Engineer: The target is a LOB domain-containing protein from Mesangiospermae.

Target sequence: MIYGRCAACKNQRRRCPPDCIFFPYFPPNDPQRFAFVHRIYGGSNVGKKLQQLPHYVREEAANNLYLEAKCRIQDPVYGCVGIISKLYQQIHDTQIELAKIQTQIAFHKLQNPQFQAEKSNFNVESNLNSLPPQSNNSMGQFQWPSQATNWFN

Starting minibinder: MSSSGISDFEELIILYRRAKKPKKPLKILKKILKELRKALKYLEENPGEGNEENQKKVSKMIKKIEKTFKKYKQ

Predicted starting complex, target first:
């Protein structure tokens, strides 16, 4: 019979065994899903990792391995850390330009005394001077896994 | 102090350590987008020398942040 090999067994040119560790998590209709984790980790290593886990977490673990592999394919050097670094670089660059423009707006307001009545509500000078590039710890919710250690070495 | 002489590598380490704190970078971008839209509104309501250039800069930054949100919706 020629029915439904999972994407992992299809990729490795094997039949699925009765308890194939890959079958529930790498369906044949998404061959790239296994191709990514195979390319980054190797199919044997993925199988071993899933077998070491309790059954009820295996689907989540497979999804996480796929997302990590996808990140590393997009940024081979830094993976998910590279994506985060790009976002924080965009934050930093945008905050610098915004601060410059807010300074020019404040100067424009000071040249027009009618806008100075709104100064106590807006605090333009203090706001412009207090817009730091690093945005006051707003970054701290992100907890990306071990890829960060590779970046710091 | 060393804050004026921080290298690019040390800046990236500081940014990474801040990523372990309780806010996501996309939330920060959302706050910046809000401030950019406020600045754009002021610049549109007060045309003048230099304000057209700043309108273009702010509009470009808004577009970039909106593109970032589309990219990471997946």
């Amino acid at each position: 019979m020629i029915y439904g090999r999972c994407a992992a067994c299809k990729n490795q040119r094997r039949r699925c065994p009765p308890d194939c560790i890959f079958f529930p998590y790498f369906p044949p209709n998404d061959p790239q899903r296994f191709a990514f984790v195979h390319r980054i980790y190797g199919g044997s290593n993925v199988g071993k990792k899933l077998q070491q886990l309790p059954h009820y977490v295996r689907e989540e673990a497979a999804n996480n391995l796929y997302l990590e592999a996808k990140c590393r394919i997009q940024d081979p050097v830094y993976g998910c850390v590279g994506i985060i670094s790009k976002l924080y670089q965009q934050i930093h660059d945008t905050q610098i330009e915004l601060a410059k423009i807010q300074t020019q707006i404040a100067f424009h307001k000071l040249q027009n005394p009618q806008f100075q009545a709104e100064k106590s509500n807006f605090n333009v000078e203090s706001n412009l001077n207090s817009l730091p590039p690093q945005s006051n710890n707003s970054m701290g919710q992100f907890q990306w896994p071990s890829q960060a250690t590779n970046w710091f070495n | 102090m060393s804050s004026s002489g921080i290298s690019d590598f040390e800046e990236l380490i500081i940014l990474y350590r801040r990523a372990k704190k309780p806010k996501k970078p996309l939330k920060i971008l959302k706050k910046i987008l809000k401030e950019l839209r406020k600045a754009l509104k002021y610049l549109e309501e007060n045309p003048g020398e230099g304000n057209e250039e700043n309108q273009k800069k702010v509009s470009k930054m808004i577009k970039k942040i909106e593109k970032t949100f589309k990219k990471y919706k997946q």

Analyst: Every structure and binding effect described here is a computed prediction, not a measurement.

Engineer: What does the binder edit K21E do?

Analyst: Predicted binding is unchanged, so the starting design remains the reference, the best design so far. Lys21 has no stable contact, while Glu21 meets target Ile84 as the binder repositions. A charged side chain probably gains little against that hydrocarbon surface.

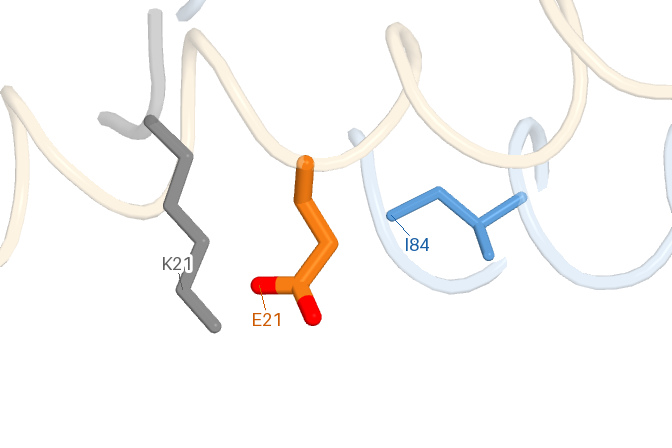
K21E near target Ile84, with the old binder laid onto the new pose, the old side chain gray, the new one orange and target residues blue. In every panel, a dashed line is a polar contact in that particular model; some don't hold up in repeat predictions, and the text doesn't count them.

Engineer: And A19G/K20M?

Analyst: There is no predicted change, and the reference stays. Position 19 makes no lasting contact as alanine or glycine. The binder moves, and Met20 reaches target Ile84, which Lys20 does not. That is a reasonable hydrophobic match, yet the pair brings no benefit.

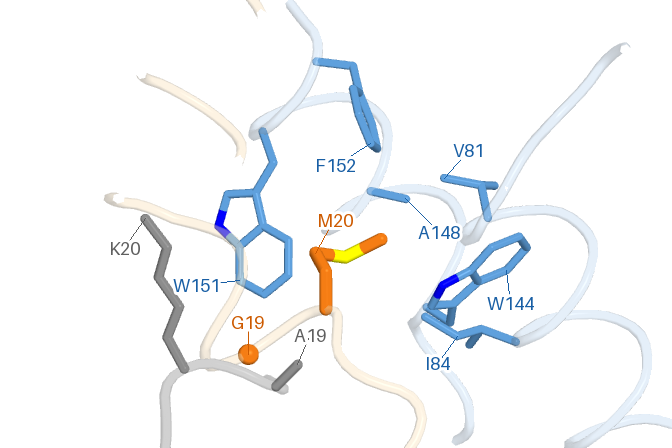
A19G/K20M, with the old binder overlaid on the new pose, and target residues including Val81 and Ile84.

Engineer: What about Y16F/K24R?

Analyst: Predicted binding stays level, so neither is kept. Tyr16 has no firm contact, whereas Phe16, lacking the hydroxyl, lies against target Asn64 and Leu67 in an altered pose. Position 24 only grazes target Tyr88 with either positive side chain.

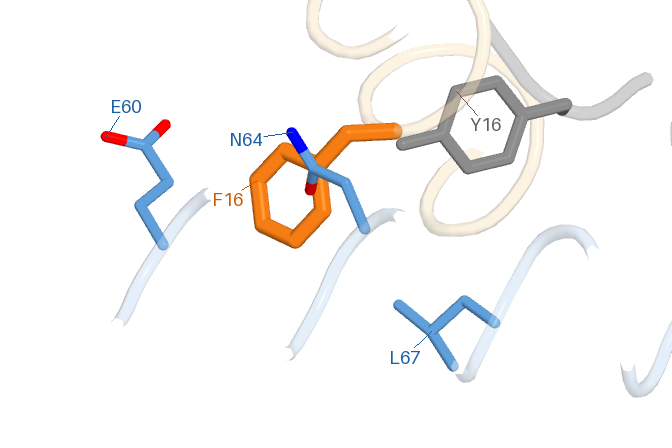
Y16F with target Glu60, Asn64 and Leu67, the old binder overlaid on the new pose.

Engineer: How does Y16K fare?

Analyst: It also leaves predicted binding unchanged and is set aside. Lys16 just brushes target Glu60 and Asn64. As the binder resettles, its Glu11 forms a salt bridge with target Lys49 and its Lys21 meets target Ile84. Its Arg18, however, approaches the like-charged target Arg72, which may offset those additions.

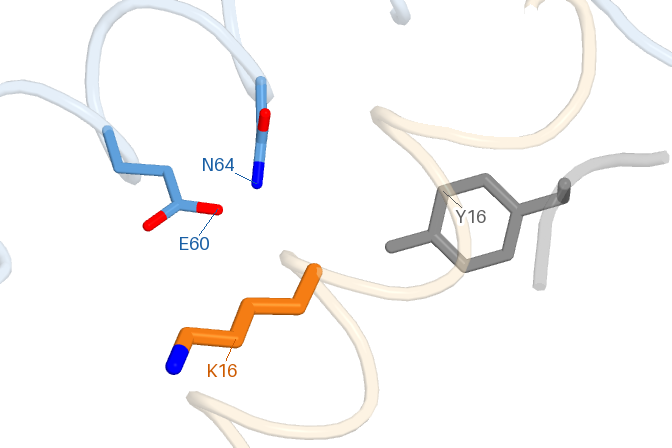
Y16K with target Glu60 and Asn64, the old binder overlaid on the new pose.

Engineer: What happens with P22M?

Analyst: Predicted binding is improved, and this becomes the reference. Pro22, in the binder's first helix, has no stable contact, but Met22 nestles against target Leu67, Ile83 and Ile84. A long, flexible, nonpolar side chain suits that patch, and removing proline may also regularize the helix. In the new pose, binder Asp8 and Glu11 form salt bridges with target Lys49, and binder Leu15 meets target Asn64.

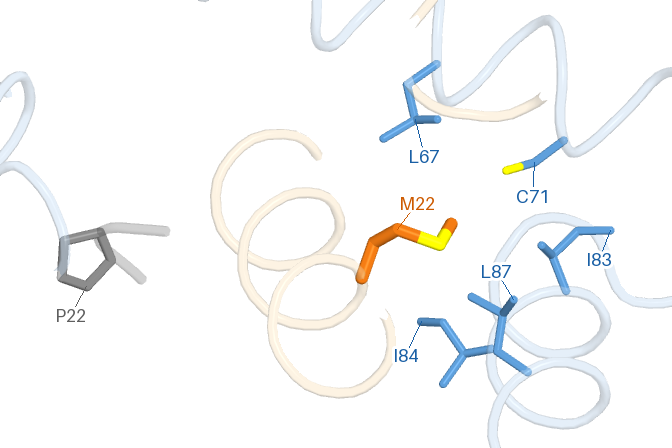
P22M with target Leu67, Cys71, Ile83, Ile84 and Leu87, the old binder overlaid on the new pose.

Engineer: With Met22 in place, what does E11A/K24N do?

Analyst: It gives a predicted loss and is dropped. Ala11 cannot make Glu11's salt bridge to target Lys49, while Asn24 skims target Tyr88 as lysine does. Binder Leu12 also loses target Leu65, and binder Leu15 loses target Asn64. The missing bridge is a plausible cause, though the edits are not separated.

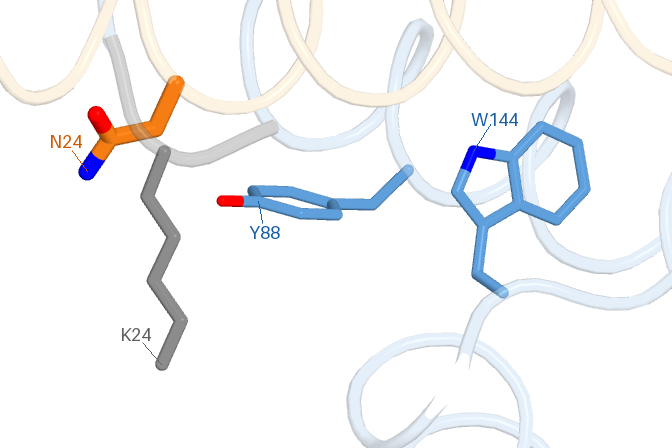
K24N with target Tyr88 and Trp144.

Engineer: And A19N?

Analyst: Predicted binding holds steady, so Ala19 stays. Alanine hardly reaches target Asn64 and Leu67, whereas Asn19 hydrogen-bonds to Asn64, including its backbone, and rests on Leu67. Binder Arg18 gains target Cys80, but binder Leu12 trades target Leu53 and Leu65 for Ala61, and binder Lys71 loses a backbone hydrogen bond to target Lys70. These changes may cancel.

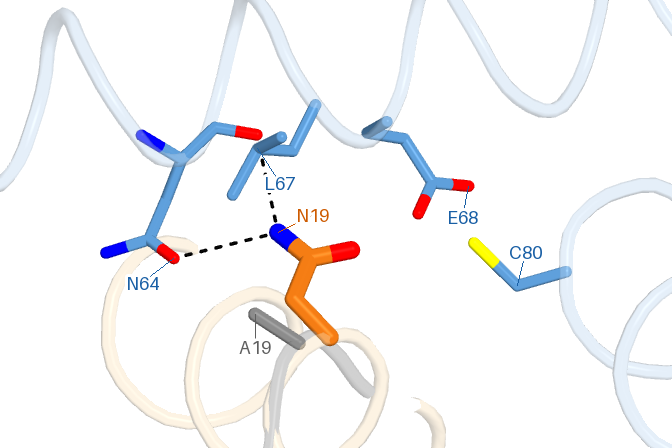
A19N with target Asn64, Leu67, Glu68 and Cys80.

Engineer: What about K24R alone?

Analyst: No predicted change follows, and it is not kept. Arginine preserves the charge and the marginal contact with target Tyr88. Binder Leu15 slips off target Asn64 at no apparent cost.

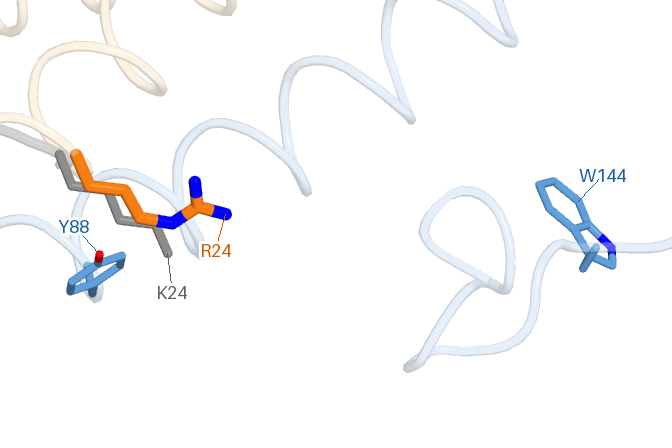
K24R with target Tyr88 and Trp144.

Engineer: How does E35S/I65L do?

Analyst: The reference stands, with predicted binding unchanged. Ser35, like Glu35, is at the fringe of target Leu98 and Gln102. On the binder's second helix, Leu65 sits more snugly against target Gln90 than Ile65 does. Meanwhile binder Leu15 and Arg18 lose close contact with target Asn64 and Glu68, respectively.

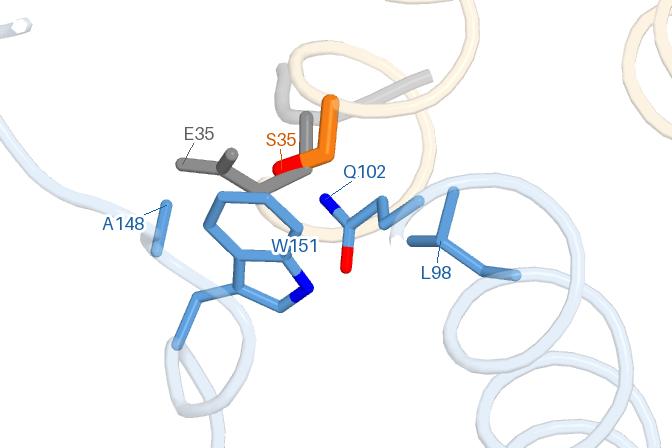
E35S with target residues including Leu98 and Gln102.

Engineer: What comes of L29R/Y42I?

Analyst: Predicted binding is about the same, and neither edit is carried forward. Leu29 lies against target Gln90 and Ile91, while Arg29 leans on target Leu87, presumably through its hydrocarbon stem. Ile42 keeps target Ile105 but gives up Tyr42's contacts with target His108 and Lys109, including the His108 hydrogen bond. Binder Leu36 gains target Thr94, which may partly compensate.

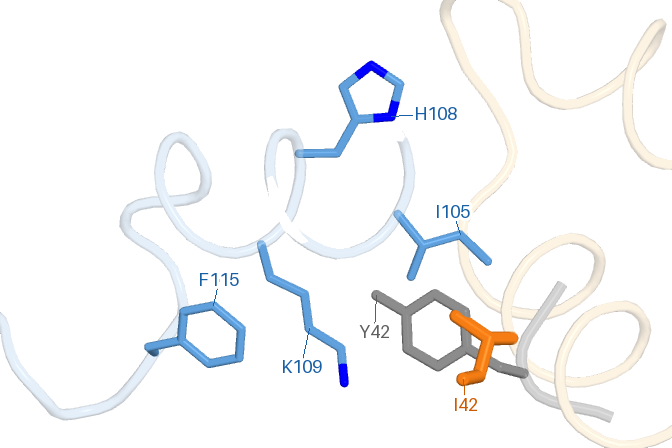
Y42I with target Ile105, His108, Lys109 and Phe115.

Engineer: And Y42T?

Analyst: Again predicted binding is unchanged, and Tyr42 remains. The short threonine scarcely reaches target Ile105, and both it and binder Asn46 lack contact with target His108. The tyrosine's contacts therefore seem to contribute little.

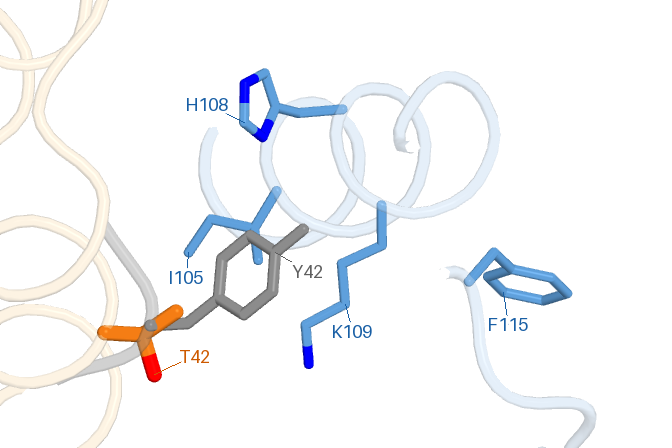
Y42T with target Ile105, His108, Lys109 and Phe115.

Engineer: What does E11Q/L15F do?

Analyst: This round brings a predicted gain, and both edits join Met22 in the reference. Gln11 replaces the salt bridge to target Lys49 with a hydrogen bond. Leu15 contacts target Asn64, Leu65 and Glu68, while Phe15 keeps the latter two and reaches target Tyr41. Binder Arg18 also settles against target Cys80. The larger aromatic ring may fill this site better, but the credit belongs to the pair.

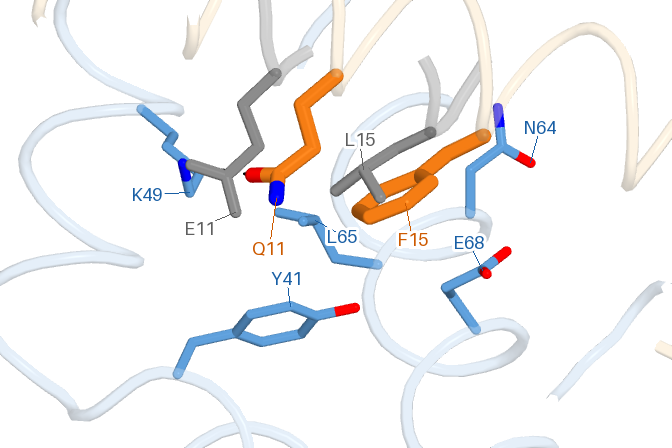
E11Q/L15F with target Tyr41, Lys49, Asn64, Leu65 and Glu68.

Engineer: From there, what about D8S?

Analyst: Predicted binding does not move, so Asp8 stays. Its salt bridge to target Lys49 gives way to hydrogen bonds from Ser8 to target Lys49 and Gln52. A neutral polar partner appears sufficient here.

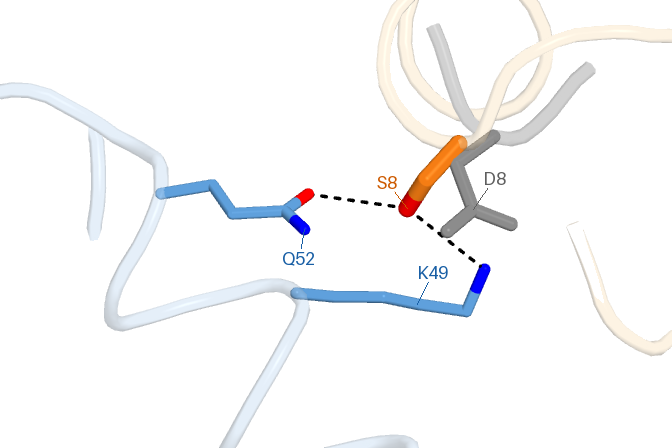
D8S with target Lys49 and Gln52.

Engineer: How does A19F/P25A fare?

Analyst: Predicted binding is reduced, and the reference stays. Phe19 spreads over target Asn64, Leu67, Glu68 and Cys80, far beyond alanine's reach, and Ala25 retains proline's contacts with target Leu87 and Tyr88. Despite some added contacts nearby, binder Gln11 loses its bond to target Lys49, and binder Phe15 loses target Tyr41 and Leu65. The new ring may displace those neighbors, though P25A could contribute.

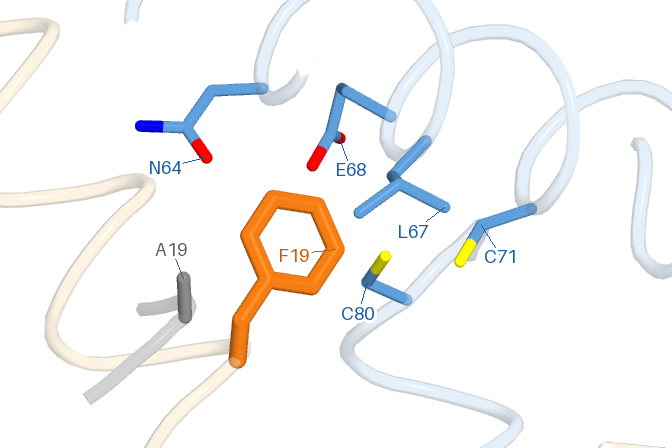
A19F with target Asn64, Leu67, Glu68, Cys71 and Cys80.

Engineer: And L36Y/E49L?

Analyst: The pair makes no difference to predicted binding and is left out. Tyr36 keeps leucine's contact with target Leu98, adds target Thr94, and hydrogen-bonds to the backbone of both. In the binder's loop, Leu49 reaches target Gln104, Ile105 and His108, where Glu49 has no regular partner. Binder Ile32 and Leu43 lose target Thr94 and Ile105, respectively, so contact may mostly be redistributed.

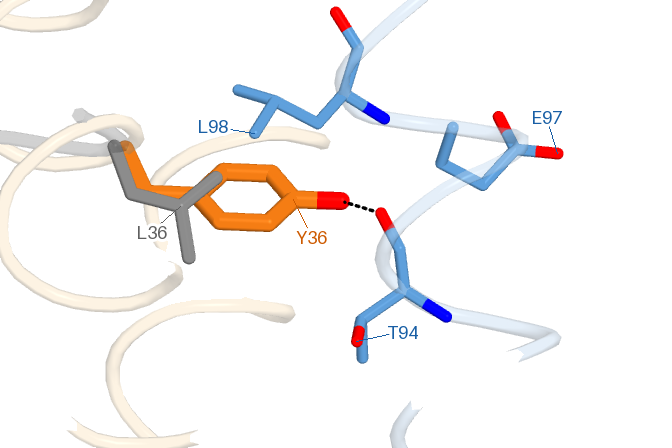
L36Y with target Thr94, Glu97 and Leu98.

Engineer: What happens with L12A?

Analyst: The result is a large predicted loss, so Leu12 stays. Leucine spans target Leu53 and Leu65, but alanine reaches only Leu53. The binder shifts, its Phe9 meets target Gln52, and its Asp8 loses the salt bridge to target Lys49. Leu12 probably helps seat this end of the helix.

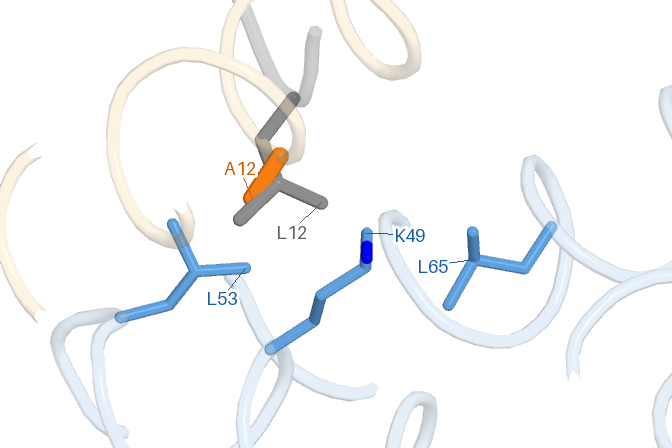
L12A with target Lys49, Leu53 and Leu65.

Engineer: And F9Y/L12A together?

Analyst: Predicted binding is unchanged from the reference, which is retained. Ala12 again touches only target Leu53. Phe9 rests on target Trp151, whereas Tyr9 lies against target Leu53 and hydrogen-bonds to target Trp144. Compared with L12A alone, F9Y makes up the predicted loss, perhaps by securing the same region another way.

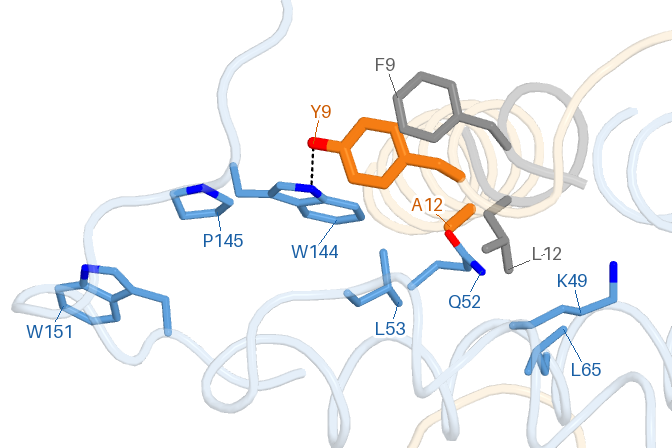
F9Y/L12A with target residues including Leu53, Leu65, Trp144 and Trp151.

Engineer: What about R18K/K21R?

Analyst: Predicted binding is greatly reduced, and both are discarded. Lys18 keeps the salt bridge to target Glu68 and is no longer close to target Arg72, but lacks arginine's close fit against target Glu68 and Cys80. Arg21 presses on target Ile84, which Lys21 only brushes. Binder Asp8 loses its bridge to target Lys49, and binder Leu12 loses target Leu65. Arginine's broad, flat tip may matter at position 18, but neither edit is isolated.

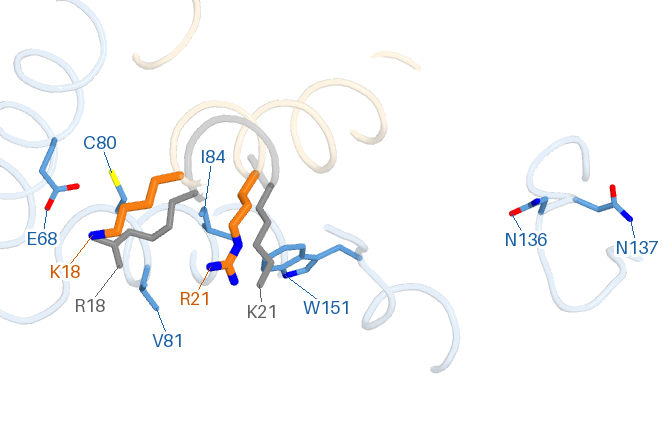
R18K/K21R with target residues including Glu68, Cys80, Val81 and Ile84.

Engineer: Which design is best overall?

Analyst: The one carrying E11Q/L15F/P22M, with improved predicted binding over the start and a confidently modelled interface.

Final sequence: MSSSGISDFEQLIIFYRRAKKMKKPLKILKKILKELRKALKYLEENPGEGNEENQKKVSKMIKKIEKTFKKYKQ

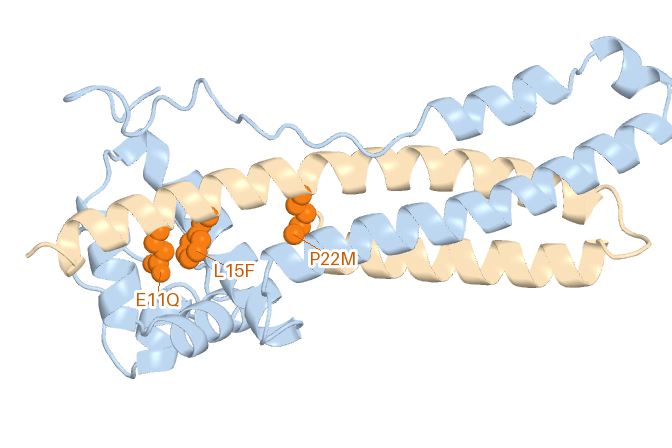
The final complex, with the target pale blue, the binder pale orange and side chains that differ from the start as orange spheres.

Engineer: What does this target want from a binder?

Analyst: The predictions favor a long helix with well-fitted hydrophobic side chains. Binder Met22 covers target Leu67, Ile83 and Ile84. Binder Leu12 spans target Leu53 and Leu65, and Phe15, introduced together with Gln11, reaches target Tyr41. Binder positions 8 and 11 suit polar partners for target Lys49, not necessarily charged ones, and Arg18 fits against target Glu68 and Cys80.

Farther along, binder Pro25, Leu26, Ile28, Leu29, Ile32 and Leu36 follow the target's nonpolar stripe from Leu87 to Leu98, though most are not probed individually. Binder positions 24, 35 and 42 appear tolerant.

The predictions argue against shrinking Leu12 without support such as Tyr9, and against the pairs E11A/K24N, A19F/P25A and R18K/K21R. Each of these disturbs the binder's hold around target Lys49 and Leu65, so avoid adding contacts at that region's expense.